Researcher: A phenylalanine at the end of a helix marks this site on the bacterial UPF0235 protein LEP1GSC192_0262.

The target sequence is: MPGRSAVKIQIRVKPNSKKPSVTKGEDGVWVIAVKEPAIEGKANDAVVRAVAEEFGLAPSKVKILKGEKSKLKLLEVYD

The starting nanobody is: QVQLVETGGGLVQPGGSLRLSCTASGFTFSSKAMTWYRQAPGKQRELVAVIGKNADLTNYTDSVRGRFTISRDNTKNMVYLQMNSLKPEDTAVYYCNVIADSSWGQGTQVTVSS

The two are predicted to dock like this:
């Protein structure tokens, strides 16, 4: 069945960072530092873009499955 | 056209090691995250490991963390999976893949006999 190659990754968000980055954190959780504040989805949009860029995909291929209001999030990356 | 060729599988005793290789073509390899999946008989294909464009960015399913290591060589368009401390439950066909592409290779069989 096509479309079964989704990847789920757990990440930790650091909002309001002066230096945006994507780095390996403890337990293999990716740490995503973004400039945007954790308000009204601004940090969430930046996280989606950062993860998409790391995968080489358009942002529409990345979704937040769990933790939309949390710094610890579960993301899905799919085709 | 994306093409993926997995090699390095085999029969190994519990506690043993294997190194899987994946040769990839048909896309700009250095610009994409790469994955390893596995599928045991009668089970769904499951994610094993992911490596980002940045080779330092890796993640693993809990059952292999600390035992398996994903790596990549962008000069050779290759992805590797070093599997240490193998267990019978690691028995499966292993596939590499590029995320957001539904092309799959034939995979490579890993059998860990008790």
């Amino acid at each position: 069945m096509p479309g079964r190659s989704a990847v789920k990754i757990q990440i930790r968000v650091k909002p309001n960072s002066k230096k945006p980055s994507v780095t390996k954190g403890e337990d293999g959780v990716w740490v995503i530092a973004v400039k945007e504040p954790a308000i009204e989805g601004k940090a969430n949009d930046a996280v989606v873009r950062a993860v998409a860029e790391e995968f080489g995909l358009a942002p529409s291929k990345v979704k937040i499955l769990k933790g939309e209001k949390s710094k610890l999030k579960l993301l899905e990356v799919y085709d | 056209q994306v093409q993926l060729v997995e090699t390095g599988g085999g029969l190994v005793q519990p506690g043993g090691s294997l190194r899987l290789s994946c040769t990839a073509s048909g896309f700009t390899f250095s610009s994409k995250a790469m994955t390893w999946y596995r599928q045991a008989p009668g089970k769904q294909r499951e994610l094993v490991a992911v490596i980002g464009k940045n080779a330092d960015l890796t993640n693993y399913t809990d059952s292999v963390r600390g035992r398996f290591t994903i790596s990549r060589d962008n000069t050779k368009n290759m992805v590797y999976l070093q599997m240490n401390s193998l267990k019978p439950e690691d028995t499966a066909v292993y596939y590499c893949n590029v995320i957001a592409d539904s092309s799959w290779g034939q995979g490579t069989q890993v059998t860990v006999s008790s």

Modeller: That is target F55, which binder A33, V50 and I99 rest against, numbering each chain sequentially. All structures and outcomes here are computed predictions about the interface, not measurements. Each candidate is compared with the template, the best design so far.

Researcher: With S31D/D101M, is the predicted binder stronger or weaker?

Modeller: Neither; it is comparable, so the template stays. Either residue at CDR1 position 31 only grazes target F55 and G56. In CDR3, D101 brushes target S5 and D79, and methionine only D79. Both positions seem peripheral.

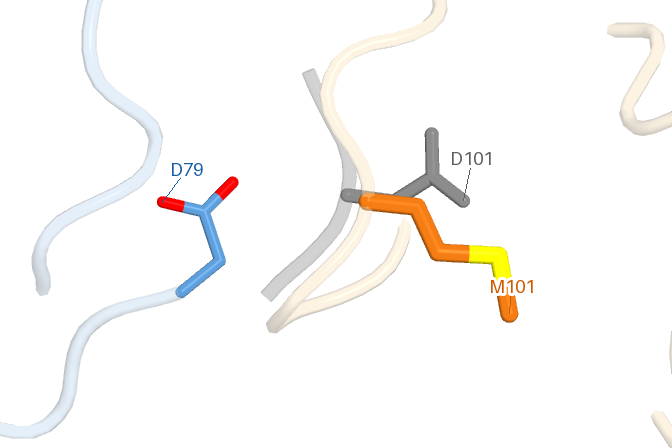
D101M is shown beside target D79, with the old side chain gray, the new one orange and the target blue. The close-ups each come from a single predicted structure, whose polar contacts are dashed; the text goes by what most predictions agree on, which may be fewer bonds.

Researcher: Does V50P/A100F make the modelled binder stickier?

Modeller: No, about equally sticky, and neither mutation is kept. F100 extends alanine's contact with target L57 to S5, V77, Y78 and D79, while position 50 trades target F55 for V7. The pose shifts and binder T58 loses its hydrogen bond to target K24, so gains and losses may cancel.

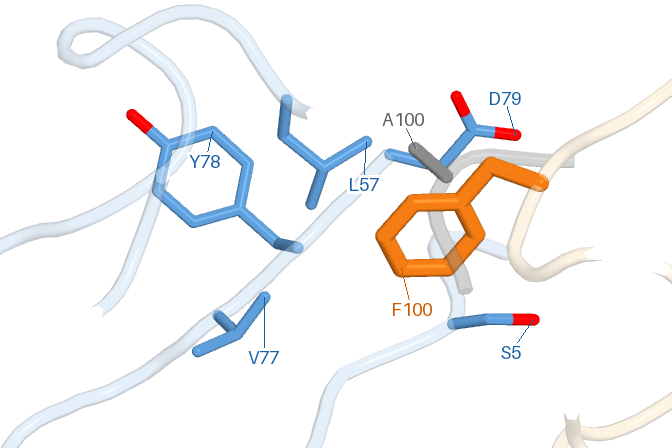
A100F is shown with target S5, L57, V77, Y78 and D79.

Researcher: What happens to predicted affinity with A33L?

Modeller: It falls. The alanine's methyl group in CDR1 sits against target F55, and with leucine no reliable binding arrangement emerges. There is probably too little room for the larger side chain.

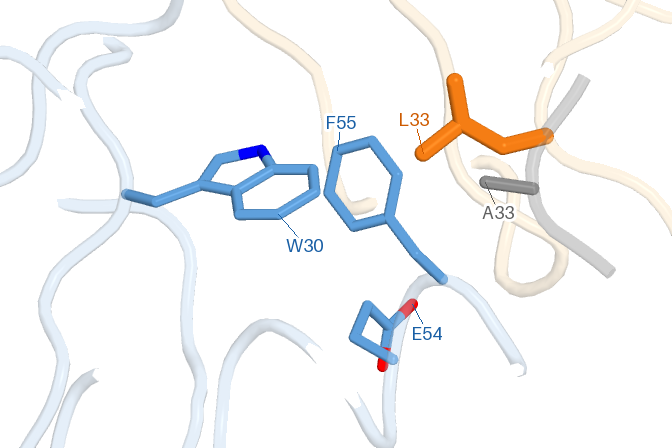
A33L is shown with target W30, E54 and F55.

Researcher: Would you expect a stronger or weaker binder from S31D/L57E?

Modeller: Much weaker. Binder L57 in CDR2 lies against target V22, T23, K24, W30 and E54, and this candidate cannot be placed confidently. A carboxylate plausibly suits neither the nonpolar side chains nor the acidic E54. S31D seems tolerated in the earlier pair, which casts suspicion on L57E without isolating it.

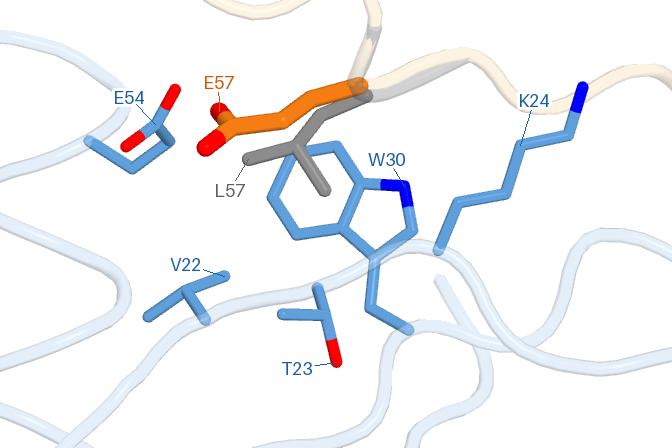
L57E, laid onto the template's pose, is shown with target V22, K24, W30 and E54.

Researcher: Is T58S predicted to make it stickier?

Modeller: No, about as sticky, so threonine stays. Serine preserves both the side-chain hydrogen bond to target K24 and the backbone bond to W30. Threonine's extra methyl appears to add little here.

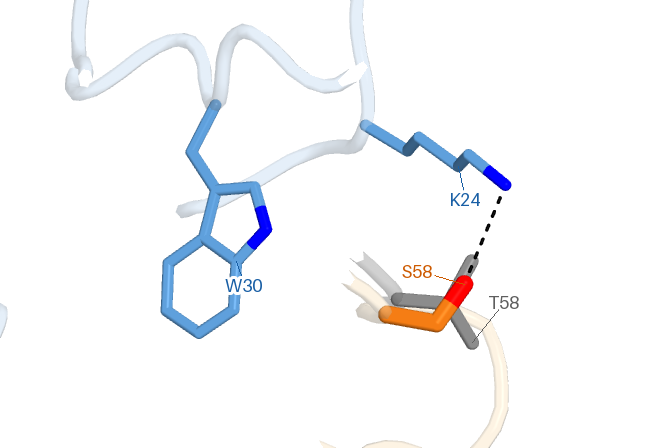
T58S is shown with target K24 and W30.

Researcher: How does computed affinity respond to A33E/V50A?

Modeller: It falls sharply. Both original residues touch target F55, and the candidate has no dependable pose. Glutamate may crowd a charge against the ring while alanine withdraws nonpolar surface, but their effects cannot be separated.

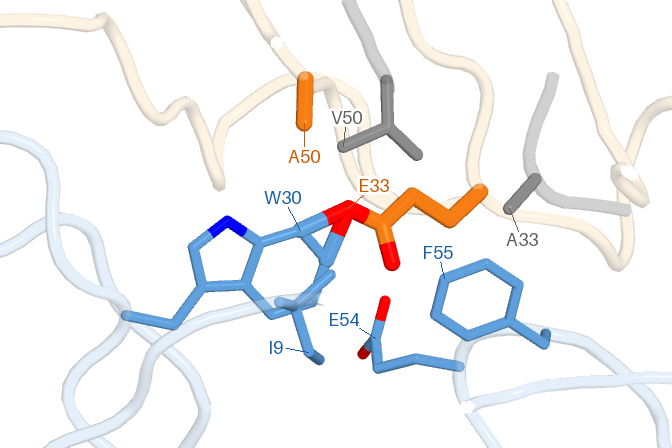
A33E/V50A is shown with target I9, W30, E54 and F55.

Researcher: Does N59D/I99V give a stronger or weaker binder in the predictions?

Modeller: Stronger, and it becomes the template. Position 59 remains in light contact with target I9, Q10 and W30, exchanging G28 for K8. I99 packs against target V7, F55, L57 and V77, whereas valine retains only F55. These contacts don't explain the gain, and neither mutation can claim it alone.

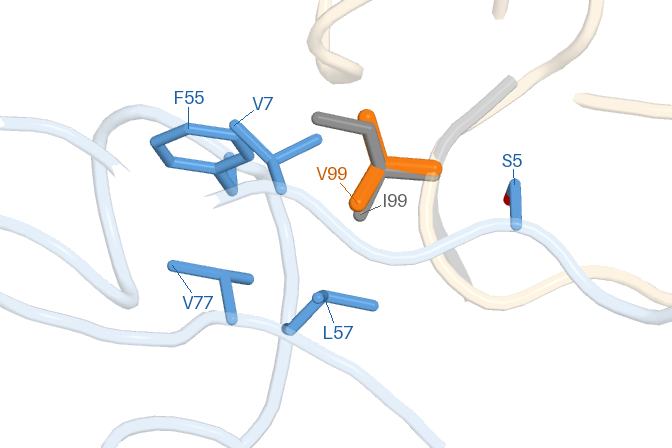
I99V is shown with target V7, F55, L57 and V77.

Researcher: Is the binder expected to be stickier with L57I/T58I?

Modeller: No, far less sticky. Its placement becomes uncertain. Isoleucine at 58 lacks a hydroxyl for hydrogen bonding, and at 57 it changes the shape presented to target V22 and W30. Either could contribute.

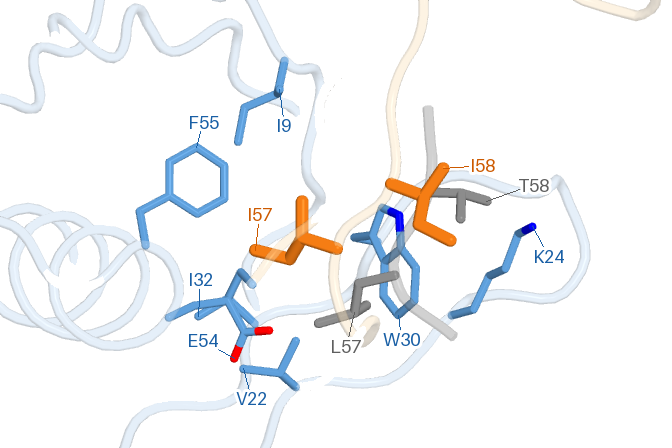
L57I/T58I is shown with target V22, K24, W30 and E54.

Researcher: What does S31K/L57I do to modelled affinity?

Modeller: It drops steeply. No convincing complex emerges. S31 only skims target F55 and G56, whereas binder L57 is well packed, making L57I the likelier cause, though lysine may share the blame.

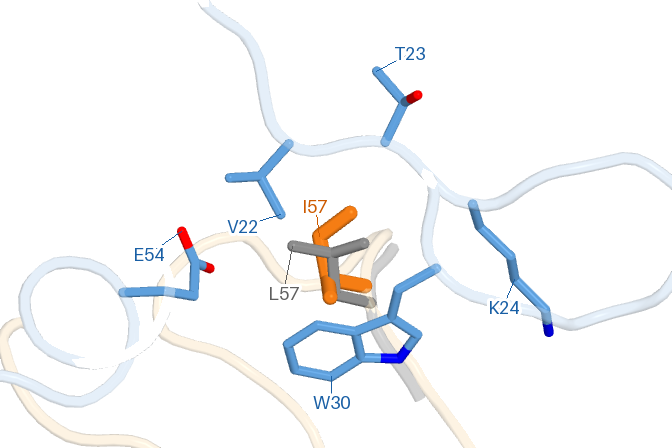
L57I is shown with target V22, T23, K24, W30 and E54.

Researcher: On this template, would A33L be predicted to bind more strongly or weakly?

Modeller: Far more weakly. A33 now makes a backbone-to-backbone hydrogen bond with target F55 as well as touching it. Leucine again leaves the pose unresolved, probably because its bulk prevents so close an approach.

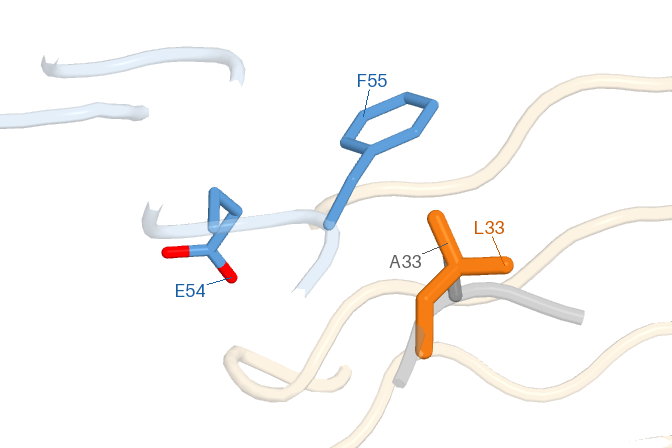
A33L is shown with target E54 and F55.

Researcher: Does L57I alone make the modelled binder stickier?

Modeller: No, much less sticky. Leucine's fit against target V22, W30 and their neighbours gives way to an unreliable pose. The two side chains are equal in size and both nonpolar, so isoleucine's branching nearer the backbone is the likely difficulty.

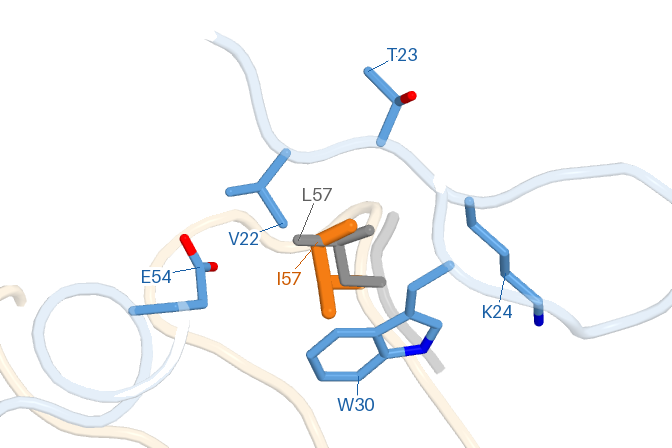
L57I is shown among target V22, T23, K24, W30 and E54.

Researcher: Where does predicted affinity go with L57I/D59N?

Modeller: Down. Here I57 keeps leucine's partners, but position 59 loses its light touch on target W30. Binder A33 also loses its bond to target F55, and binder V50 its contact with target V7, suggesting a looser fit. The contacts don't explain why the loss is milder than with L57I alone.

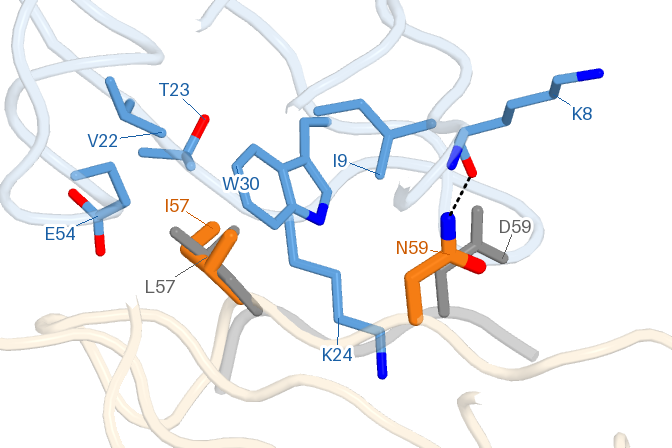
L57I/D59N is shown with target K8, I9, V22, W30 and E54.

Researcher: Would you expect V50F to strengthen or weaken binding?

Modeller: Weaken it greatly. V50 in CDR2 nestles against target V7 and F55, and with phenylalanine the binder has no trustworthy placement. An aromatic ring probably overfills that space.

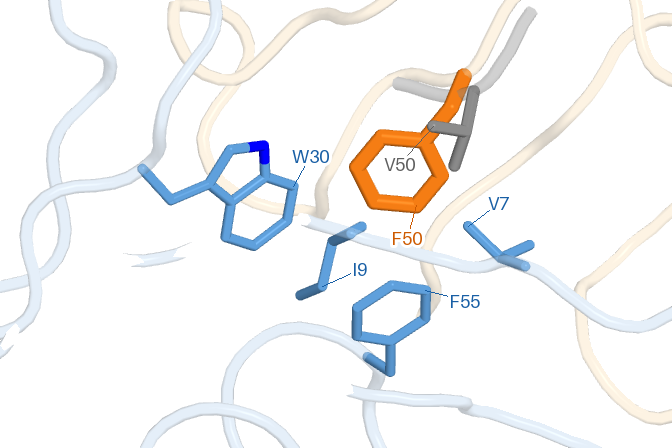
V50F is shown with target V7, I9, W30 and F55.

Researcher: Is N97T stickier in the predictions?

Modeller: No, less sticky. N97 in CDR3 just reaches target S5, while threonine makes no consistent contact. So faint a contact hardly explains the loss; an effect on loop shape is possible.

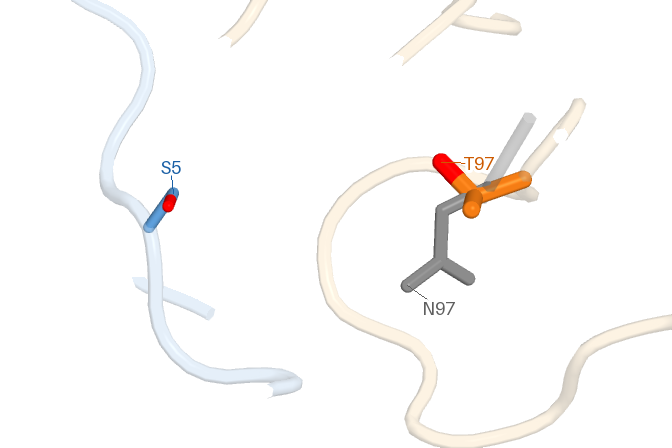
N97T is shown with target S5.

Researcher: What happens to computed affinity when N54S/V99I is introduced?

Modeller: It rises, and this candidate becomes the template. Serine keeps the backbone hydrogen bond to target E54 and adds one through its hydroxyl. Restored isoleucine reaches beyond target F55 to V7, L57 and V77 again. Either the polar bond or the fuller nonpolar packing could account for the gain.

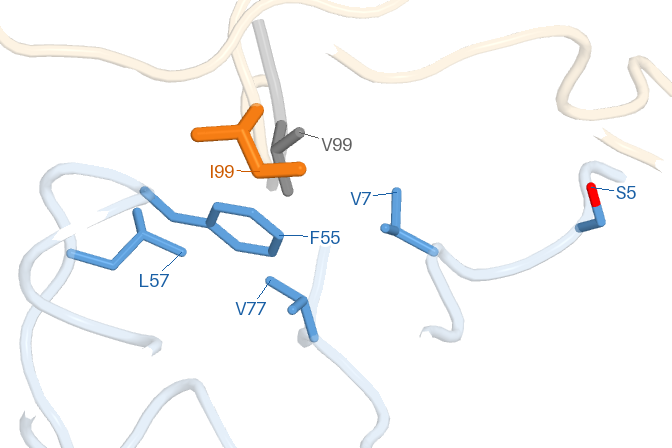
V99I is shown with target V7, F55, L57 and V77.

Researcher: With D56K, is the predicted binder stronger or weaker?

Modeller: Much stronger, and the mutation joins the template. Aspartate only brushes target K24; lysine lies along V22, W30 and E54, and its backbone bonds to E54. Binder L57 trades target T23 and K24 for the nonpolar I9, I32 and V51, while binder T58 loses its bond to K24. Replacing a negative charge near E54 with a long, positive side chain may let CDR2 settle deeper.

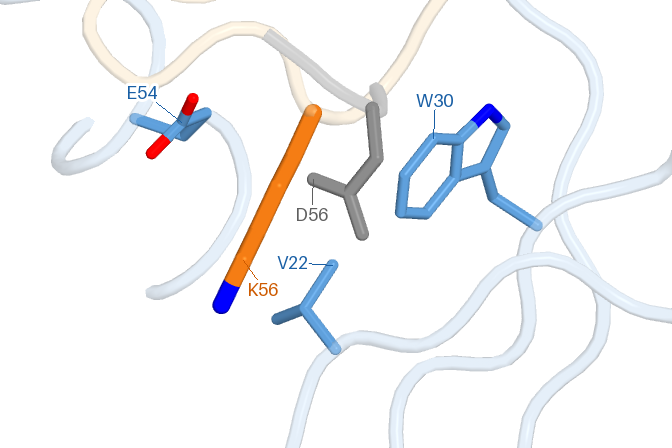
D56K is shown with target V22, W30 and E54, the old binder laid onto the new pose.

Researcher: Does K53F make the modelled binder stickier?

Modeller: No, far less sticky. K53 forms a salt bridge with target E53, hydrogen-bonds to its backbone, and holds E54 through packing and backbone bonds. Phenylalanine offers no charge or side-chain hydrogen bond, which may be why no clear pose emerges on this acidic patch.

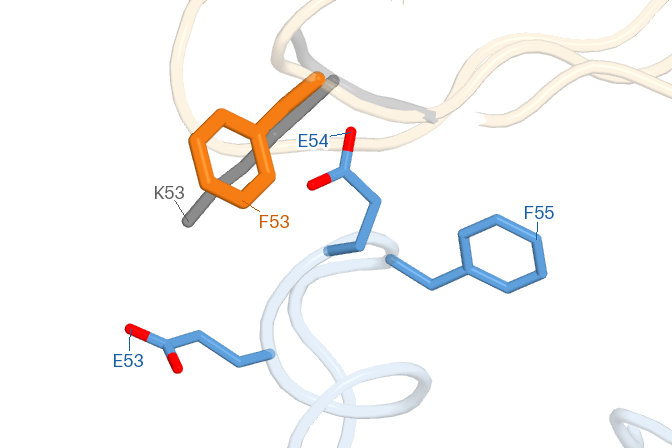
K53F is shown with target E53, E54 and F55.

Researcher: How does predicted affinity change with T58A/I99V?

Modeller: It falls a long way. T58's side-chain hydrogen bond to target W30 gives way to a backbone one, and valine merely skims target F55, L57 and V77. Framework Y37 and Q44 also lose contacts with target residues 3 to 5. I99V appears in an earlier improved candidate, so the loss may reflect T58A, the changed surroundings, or both.

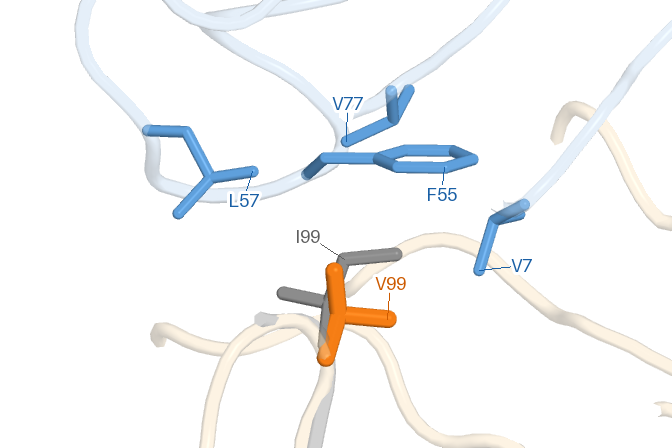
I99V is shown beside target V7, F55, L57 and V77.

Researcher: Which design is best overall?

Modeller: The template carrying N54S/D56K/N59D, with I99 restored, is predicted to bind far better than the start, with a confidently modelled interface.

Its sequence is: QVQLVETGGGLVQPGGSLRLSCTASGFTFSSKAMTWYRQAPGKQRELVAVIGKSAKLTDYTDSVRGRFTISRDNTKNMVYLQMNSLKPEDTAVYYCNVIADSSWGQGTQVTVSS

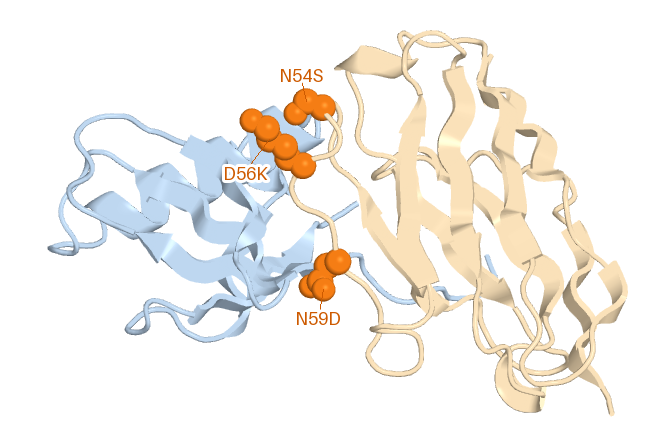
The final complex is shown with the target pale blue, the binder pale orange and side chains differing from the start as orange spheres.

Researcher: What does this target want from a binder?

Modeller: The predictions favor a close nonpolar fit around target F55, from a small A33, a compact V50 and, in the final setting, probably isoleucine at 99. In CDR2 they favor leucine at 57 against target V22, W30 and I32, and lysines at 53 and 56 beside the acidic target E53 and E54. Hydroxyls at binder 54 and 58 and aspartate at 59 supply hydrogen bonds, though their individual benefit is less certain. Framework Y37, Q44, R45, L47 and W104 hold the target's N-terminal stretch.

The predictions argue against bulk at binder 33 or 50, isoleucine at 57, phenylalanine at 53 and threonine at 97, and, from paired mutations only, against glutamate at 33 or 57 and losing the hydroxyl at 58.